# Mutations in a nanobody designed against a Synechococcales periplasmic divalent cation tolerance protein

Target sequence: MTGSIDQEQQLLTIHTTVANLDDARQLARRVVAGRLAACAQLQPIDSLYFWKGELVEEQEIRISFKTSRGQQPALMELIREAHPYELPEISTTPLQDVDPAYRRWLIEQVQPSGAPAPAQEPKKEPEQEPKSPWQSDPIAER

Starting nanobody sequence: EVQLVESGGGVVQPGGSLRLSCVASRIISRIGVMAWYRQTPGNQRDWLATIISSGSSNYADSVKGRFTVSRDNAKNTVYLQMNSLRPEDTALYYCRDISNDYWGQGTLVTVSS

Predicted complex (target, then binder):
């Protein structure tokens, strides 16, 4: 175990759900643009549960935020404060055995090193917008 | 009209210190998760520090140990104490209330001899 910086760079997923895709995108944009998470993954789900004595069945969007332990307290508080639900799901799952290239990319988004770039032509690809059907996008691995 | 106002920017020599303030207008009854960013011309806005309601904070590695964020919830104000300033800290500094989705206008910090 090393110092507090290494603990702050431990990776995790923070989970929540919202009613629809527009709400999911609005929250996700705020979180990712704020650097509270490196990415947000949005999945349509069907939920069944009891609420105030009634069995509820509804479609929702599950949001999975990939982030670091350093950003966890702020992200959880933001979700609590900005969430449209009265009682939102807010839970975390640690990430183990993360691929080194993905780990480095993730940490750079939420714990930037500030290392000076070379004077030459640094790569200026949009790290937040690229999507790739093959997931081996050279930008994501760089 | 303006929901967050930064102040305290200016010109300082390398090694010097500055304290930035970010004051929320009365429209914001309570500031939320607050953060500081900076931007140089032609570059993205860089995240520096975040502070939550309890006062717990997190910092980018580039400023950790030199910058301290703090808040006064009674005054709806957030501060950024910047010590051991370097020329590469020259930038426009912004505060943001992430919970209420407001940005400040920015305050300029110039570090030069």
């Amino acid at each position: 175990m090393t110092g507090s910086i290494d603990q702050e760079q431990q990776l995790l997923t923070i989970h929540t759900t919202v009613a629809n895709l527009d709400d999911a995108r609005q929250l996700a944009r705020r979180v990712v643009a704020g650097r509270l998470a490196a990415c947000a993954q949005l999945q349509p789900i069907d939920s069944l549960y009891f609420w105030k004595g009634e069995l509820v069945e509804e479609q929702e969007i599950r949001i999975s935020f990939k982030t670091s332990r350093g950003q966890q307290p702020a992200l959880m508080e933001l979700i609590r404060e900005a969430h449209p639900y009265e009682l939102p799901e807010i839970s975390t799952t640690p990430l183990q055995d993360v691929d080194p290239a993905y780990r480095r990319w993730l940490i750079e988004q939420v714990q930037p090193s500030g290392a000076p770039a070379p004077a030459q032509e640094p790569k200026k690809e949009p790290e937040q917008e690229p999507k790739s059907p093959w997931q081996s996008d050279p930008i994501a691995e760089r | 009209e303006v929901q967050l106002v930064e102040s305290g920017g200016g010109v300082v020599q390398p090694g010097g210190s500055l304290r930035l303030s970010c004051v929320a207008s009365r429209i914001i009854s309570r500031i939320g998760v607050m953060a500081w960013y900076r931007q140089t011309p032609g570059n993205q806005r860089d995240w520096l520090a975040t502070i939550i309601s309890s006062g717990s904070s997190n910092y980018a590695d580039s400023v950790k140990g030199r910058f301290t964020v703090s808040r006064d919830n009674a005054k709806n104000t957030v501060y950024l104490q910047m010590n051991s300033l370097r020329p590469e800290d020259t930038a426009l500094y912004y505060c943001r209330d992430i919970s209420n989705d407001y940005w400040g206008q920015g305050t300029l910090v110039t570090v030069s001899s």

The site on the target, a periplasmic divalent cation tolerance protein, comprised helical surfaces around Arg30 and from Gly70 to Glu81, with loops at Arg35, Leu36, Gln111 and Pro112. The nanobody met it with all three complementarity-determining regions (CDRs) and part of its framework.

All structures and binding outcomes here were computed, not measured. Residues are numbered sequentially along each chain, without an antibody numbering scheme. All mutations were in the nanobody, and each variant was compared with its parent sequence, the best design up to that point.

## Isoleucine 52 to phenylalanine, aspartate 101 to glutamate

This variant behaved as a severely compromised binder in the prediction. In CDR2, Ile52 had rested on target Pro73, Ala74 and Glu77, while CDR3 Asp101 lay against target Arg30. The variant could not be placed reliably. An aromatic ring may have crowded the helix, but the two effects were not separable.

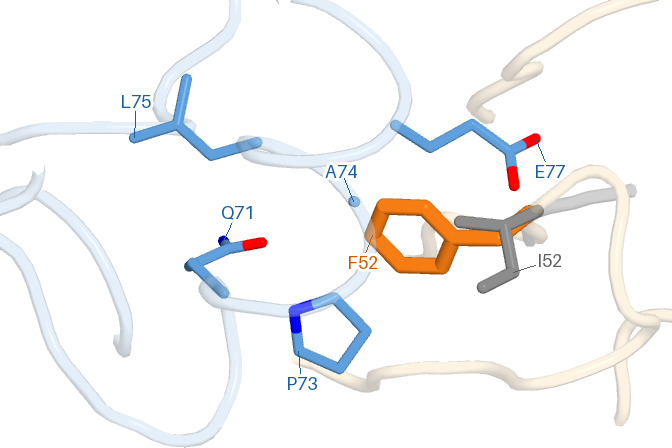
Isoleucine 52 to phenylalanine, overlaid on the parent pose near target Pro73, Ala74 and Glu77, with the old side chain gray, the new one orange and target residues blue. Throughout, dashed lines are the polar contacts of just the one model drawn; the text follows the consensus of the predictions, so the two can differ.

## Isoleucine 98 to valine

Given valine at position 98, the variant was expected to bind far more weakly than its parent. CDR3 Ile98 had packed against target Arg30, Leu36 and Leu78. Valine missed Leu36, and nanobody Tyr59 lost its backbone hydrogen bond to target Gln111. The shorter side chain probably underfilled this largely hydrophobic patch.

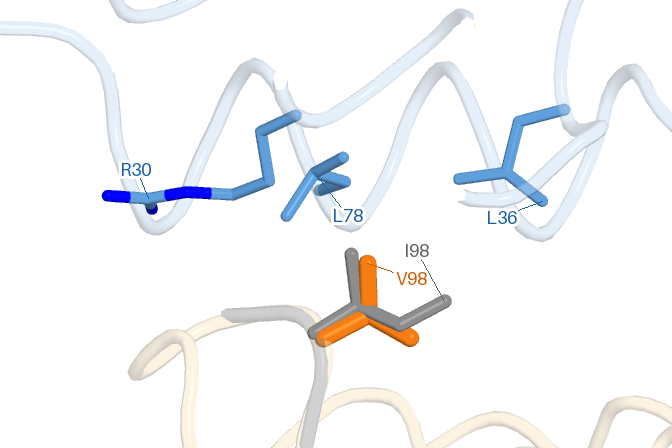
Isoleucine 98 to valine beside target Arg30, Leu36 and Leu78.

## Glycine 32 to tyrosine, tyrosine 59 to histidine

This variant was a much weaker predicted binder than its parent. CDR1 Gly32 had only grazed target Glu81, and CDR2 Tyr59 had bonded through its backbone to target Gln111. No dependable pose emerged, so contacts could not explain the loss.

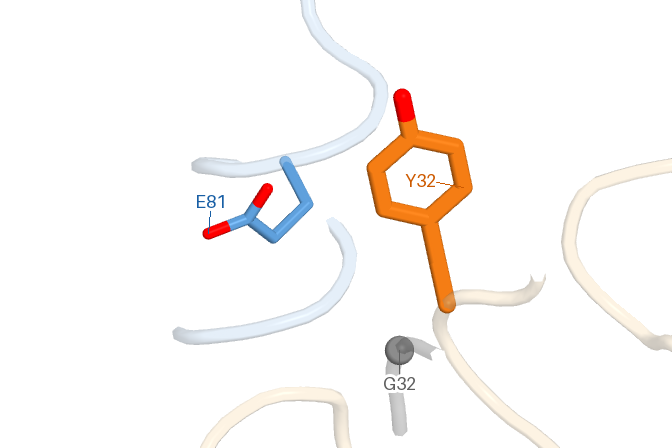
Glycine 32 to tyrosine near target Glu81.

## Valine 33 to tyrosine, isoleucine 98 to glutamine

The computed effect of this pair on binding was strongly negative. CDR1 Val33 and CDR3 Ile98 had both contacted target Leu78, with Val33 also meeting Glu77. The variant's position was uncertain; added bulk at 33 or polarity at 98 could have disrupted this nonpolar packing.

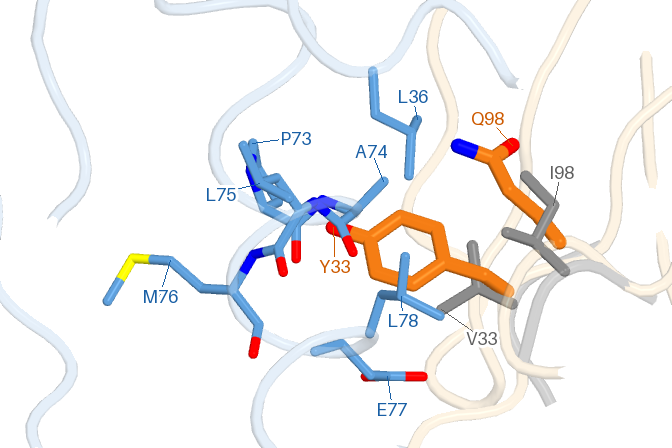
Valine 33 to tyrosine and isoleucine 98 to glutamine, overlaid on the parent pose near target Leu36, Glu77 and Leu78.

## Isoleucine 98 to phenylalanine

For predicted binding, phenylalanine at 98 was essentially inconsequential. It kept isoleucine's contacts, reached target Gly34 and formed a backbone hydrogen bond to target Arg30. Nanobody Asp101 gained a salt bridge to that arginine, while Ser99 lost its backbone bond to it and its packing on target Glu81. These changes apparently cancelled out, and the starting sequence remained the parent.

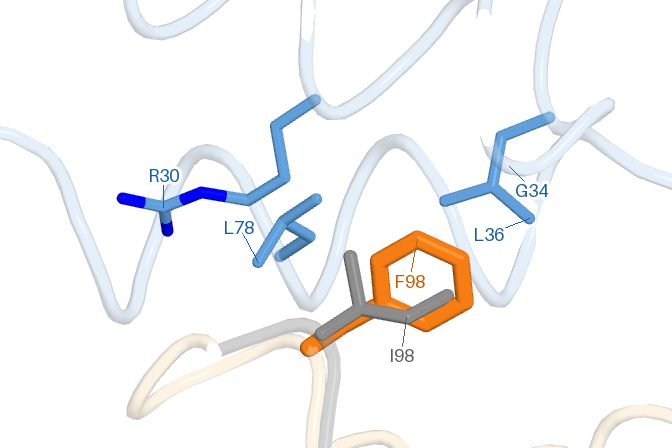
Isoleucine 98 to phenylalanine among target Arg30, Gly34, Leu36 and Leu78.

## Isoleucine 52 to methionine, aspartate 101 to leucine

With these mutations, modelled binding fell steeply, and no reliable pose was found. Flexible methionine may have fitted target Pro73 and Ala74 less well than isoleucine, and leucine removed a negative charge beside target Arg30. Either could have contributed.

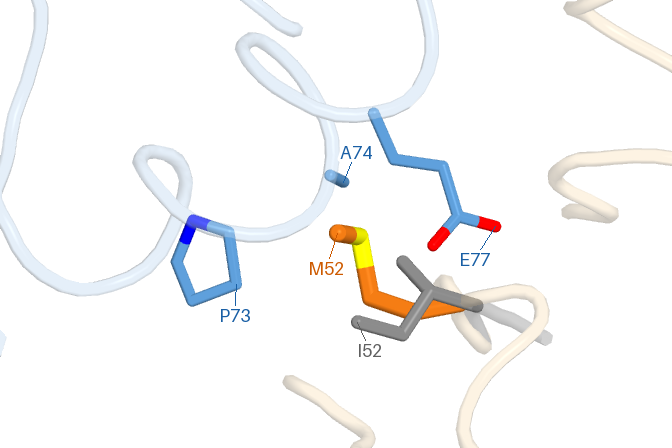
Isoleucine 52 to methionine, overlaid on the parent pose near target Pro73, Ala74 and Glu77.

## Serine 53 to aspartate, serine 99 to asparagine

This variant was predicted to be a badly compromised binder. CDR2 Ser53 had hydrogen-bonded to target Glu77, and CDR3 Ser99 to target Glu81. The new complex was too uncertain to interpret, although aspartate would plausibly repel Glu77, and both mutations removed a small hydroxyl donor.

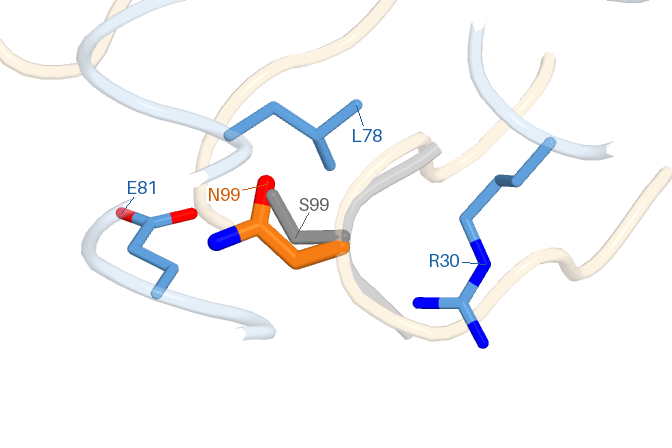
Serine 99 to asparagine, overlaid on the parent pose near target Arg30, Leu78 and Glu81.

## Valine 33 to histidine, serine 99 to histidine

Given two histidines, the variant was expected to fall far short of its parent in binding. Val33 and Ser99 had sat against the target helix bearing Glu77, Leu78 and Glu81. The variant had no well-defined placement, perhaps because one or both rings were too large.

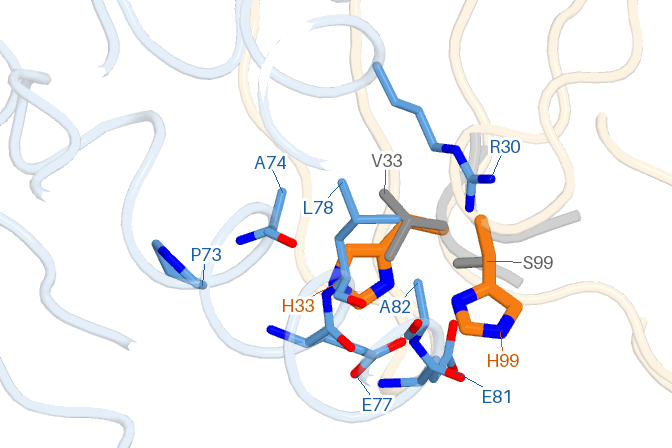
Histidines replacing valine 33 and serine 99, overlaid on the parent pose near target Glu77, Leu78 and Glu81.

## Arginine 96 to tyrosine

The tyrosine variant was a stronger predicted binder and became the parent sequence. CDR3 Arg96 had only brushed target Arg30, Ala33 and Gly34. Tyrosine packed on Gly34, although nanobody Ser99 stopped packing on target Glu81. A flat ring may suit the backbone exposed at a glycine, and removing a positive charge near target Arg30 may also have helped.

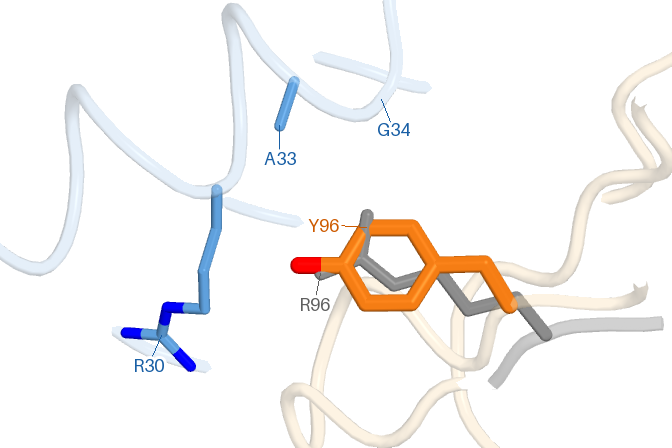
Arginine 96 to tyrosine near target Arg30, Ala33 and Gly34.

## Isoleucine 98 to leucine

The modelled effect of leucine on binding was about neutral. It retained target Leu36 and Leu78 and exchanged packing on target Arg30 for a backbone hydrogen bond. Nanobody Ser99 regained its packing on Glu81, while Tyr96 and Asp61 lost theirs on target Gly34 and Ser113, respectively. An equally sized hydrophobic residue seemed to serve as well, and the parent was retained.

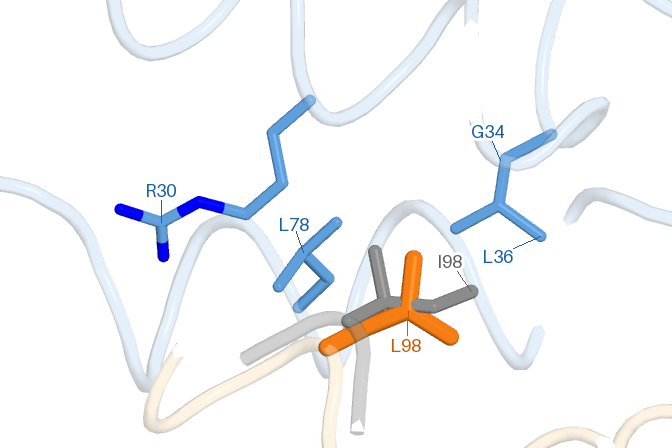
Isoleucine 98 to leucine among target Arg30, Gly34, Leu36 and Leu78.

## Tyrosine 96 to leucine

For predicted binding, leucine at 96 was harmful. It scarcely reached target Gly34, where tyrosine had packed. Both residues are uncharged, which suggested that tyrosine offered more than the removal of arginine's charge.

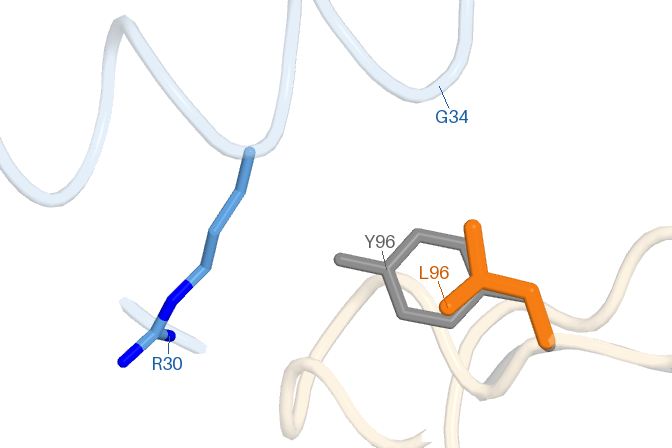
Tyrosine 96 to leucine near target Arg30 and Gly34.

## Threonine 50 to valine, aspartate 101 to glutamate

With this pair, computed binding went up, and both mutations were carried forward. CDR2 Thr50 had made only marginal contact with target Leu36, Gln71 and Ala74; valine, similarly shaped but nonpolar, packed on Ala74. The longer Glu101 added a salt bridge to target Arg30. Nanobody Asp61 and Ser62 gained hydrogen bonds to target Gln9 and Pro112, respectively.

Neither mutation could be credited alone. Tyr96 lost its packing on Gly34, so that contact was apparently dispensable. Glutamate's tolerance here also cast suspicion on Phe52 in the first variant.

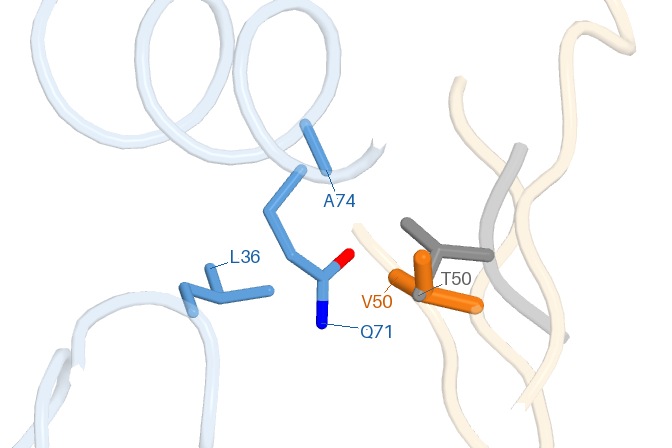
Threonine 50 to valine near target Leu36, Gln71 and Ala74.

## Valine 50 to serine, tyrosine 59 to phenylalanine

This variant behaved as a greatly compromised binder in the model. Serine gave up valine's packing on target Ala74, whereas Phe59 preserved the backbone bond to target Gln111. The small, polar residue at 50 was therefore the likelier cause.

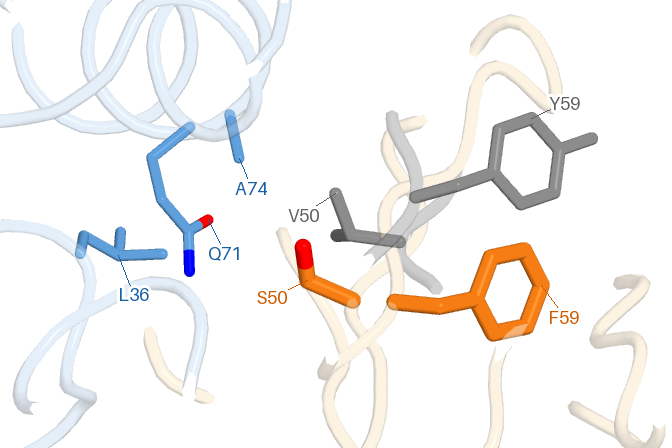
Valine 50 to serine and tyrosine 59 to phenylalanine, with target Leu36, Gln71 and Ala74.

## Arginine 30 to lysine, tyrosine 59 to phenylalanine

Given these mutations, the variant was expected to roughly equal its parent in binding, and it was not adopted. The nanobody's own residue 30, in CDR1, made no lasting target contact as arginine or lysine. The pose shifted, leaving Phe59 only glancing contact with target Gln111. This tolerance further implicated Ser50 in the preceding variant.

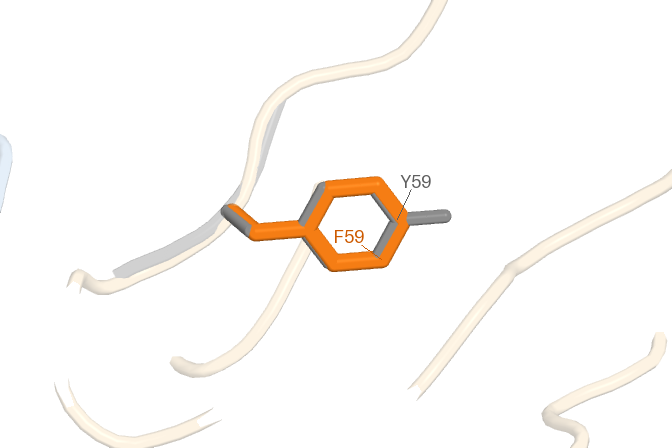
Tyrosine 59 to phenylalanine, with no target residue close enough to be drawn.

## Valine 50 to isoleucine, isoleucine 98 to valine

This variant was a far weaker predicted binder. Ile50 reached target Leu36 as well as Ala74, but Val98 lost target Arg30. The nanobody shifted: Asp46 and Trp47 gained contacts along the target loop from Gln111 to Gly114, while Ala60, Asp61 and Ser62 all lost theirs with Pro112. Val98 had already been unfavorable alone, so the effect of Ile50 remained unclear.

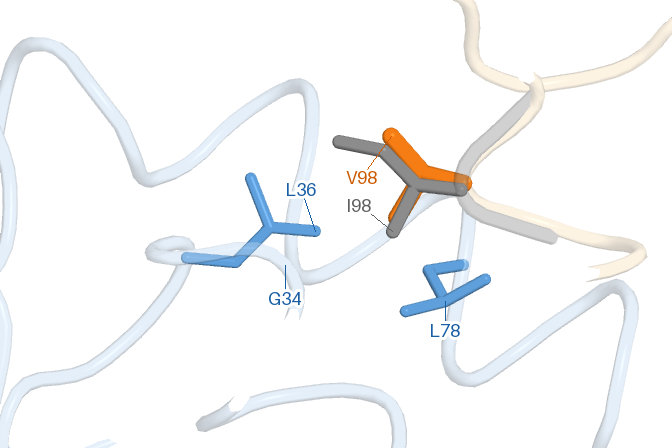
Isoleucine 98 to valine, with the parent overlaid on the new pose, near target Gly34, Leu36 and Leu78.

## Isoleucine 98 to leucine, serine 99 to threonine

The predicted effect of this pair on binding was positive, and both mutations were kept. Leu98 formed a backbone hydrogen bond to target Arg30 and, of isoleucine's packing partners, retained only Leu78. Thr99 preserved serine's bonds to target Arg30 and Glu81 and added packing on Glu81, plausibly through its extra methyl group. Nanobody Asp61 lost its bond to target Gln9. Leucine alone had been neutral in an earlier parent, which pointed toward threonine without isolating it.

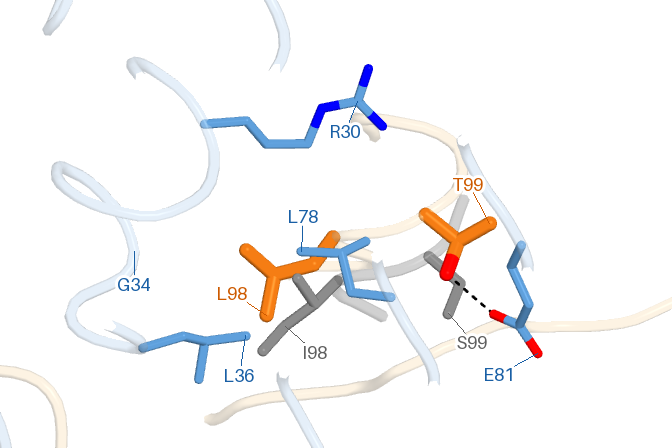
Isoleucine 98 to leucine and serine 99 to threonine among target Arg30, Leu36, Leu78 and Glu81.

## Final design and the target's preferences

The last variant was the best overall. It carried Val50, Tyr96, Leu98, Thr99 and Glu101, had a confidently modelled interface and was predicted to bind far better than the starting nanobody.

Final nanobody sequence: EVQLVESGGGVVQPGGSLRLSCVASRIISRIGVMAWYRQTPGNQRDWLAVIISSGSSNYADSVKGRFTVSRDNAKNTVYLQMNSLRPEDTALYYCYDLTNEYWGQGTLVTVSS

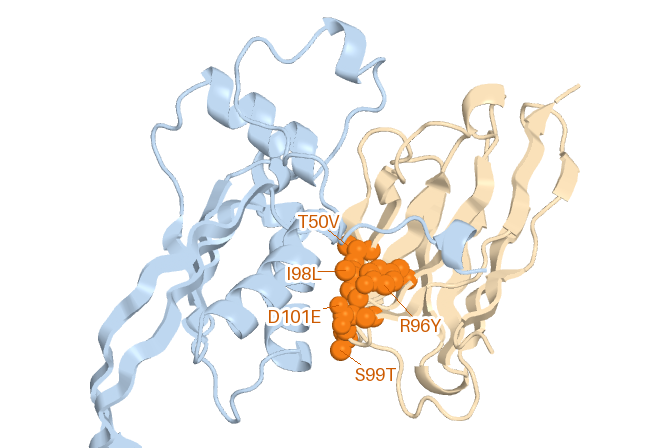
The final complex, with the target pale blue, the nanobody pale orange and side chains that differ from the start as orange spheres.

The predictions favored aliphatic packing along the target helix bearing Ala74 and Leu78, supplied by nanobody Val33, Val50, Ile52 and Leu98. Position 98 accepted isoleucine, leucine or phenylalanine. The best design placed small hydroxyl residues at 53 and 99 against target Glu77 and Glu81, and glutamate at 101 against target Arg30. At 96, tyrosine was preferred to arginine or leucine. Nanobody Tyr37, Trp47, Asn58 and residues 60 to 62 also carried the interface, from target Gly34 to Pro112, but were never varied.

The clearest substitution to avoid was valine at 98. The predictions also disfavored serine at 50, rings at 32, 33 or 52, methionine at 52, aspartate at 53, glutamine at 98, asparagine or histidine at 99 and leucine at 101, although each was tested only alongside another mutation.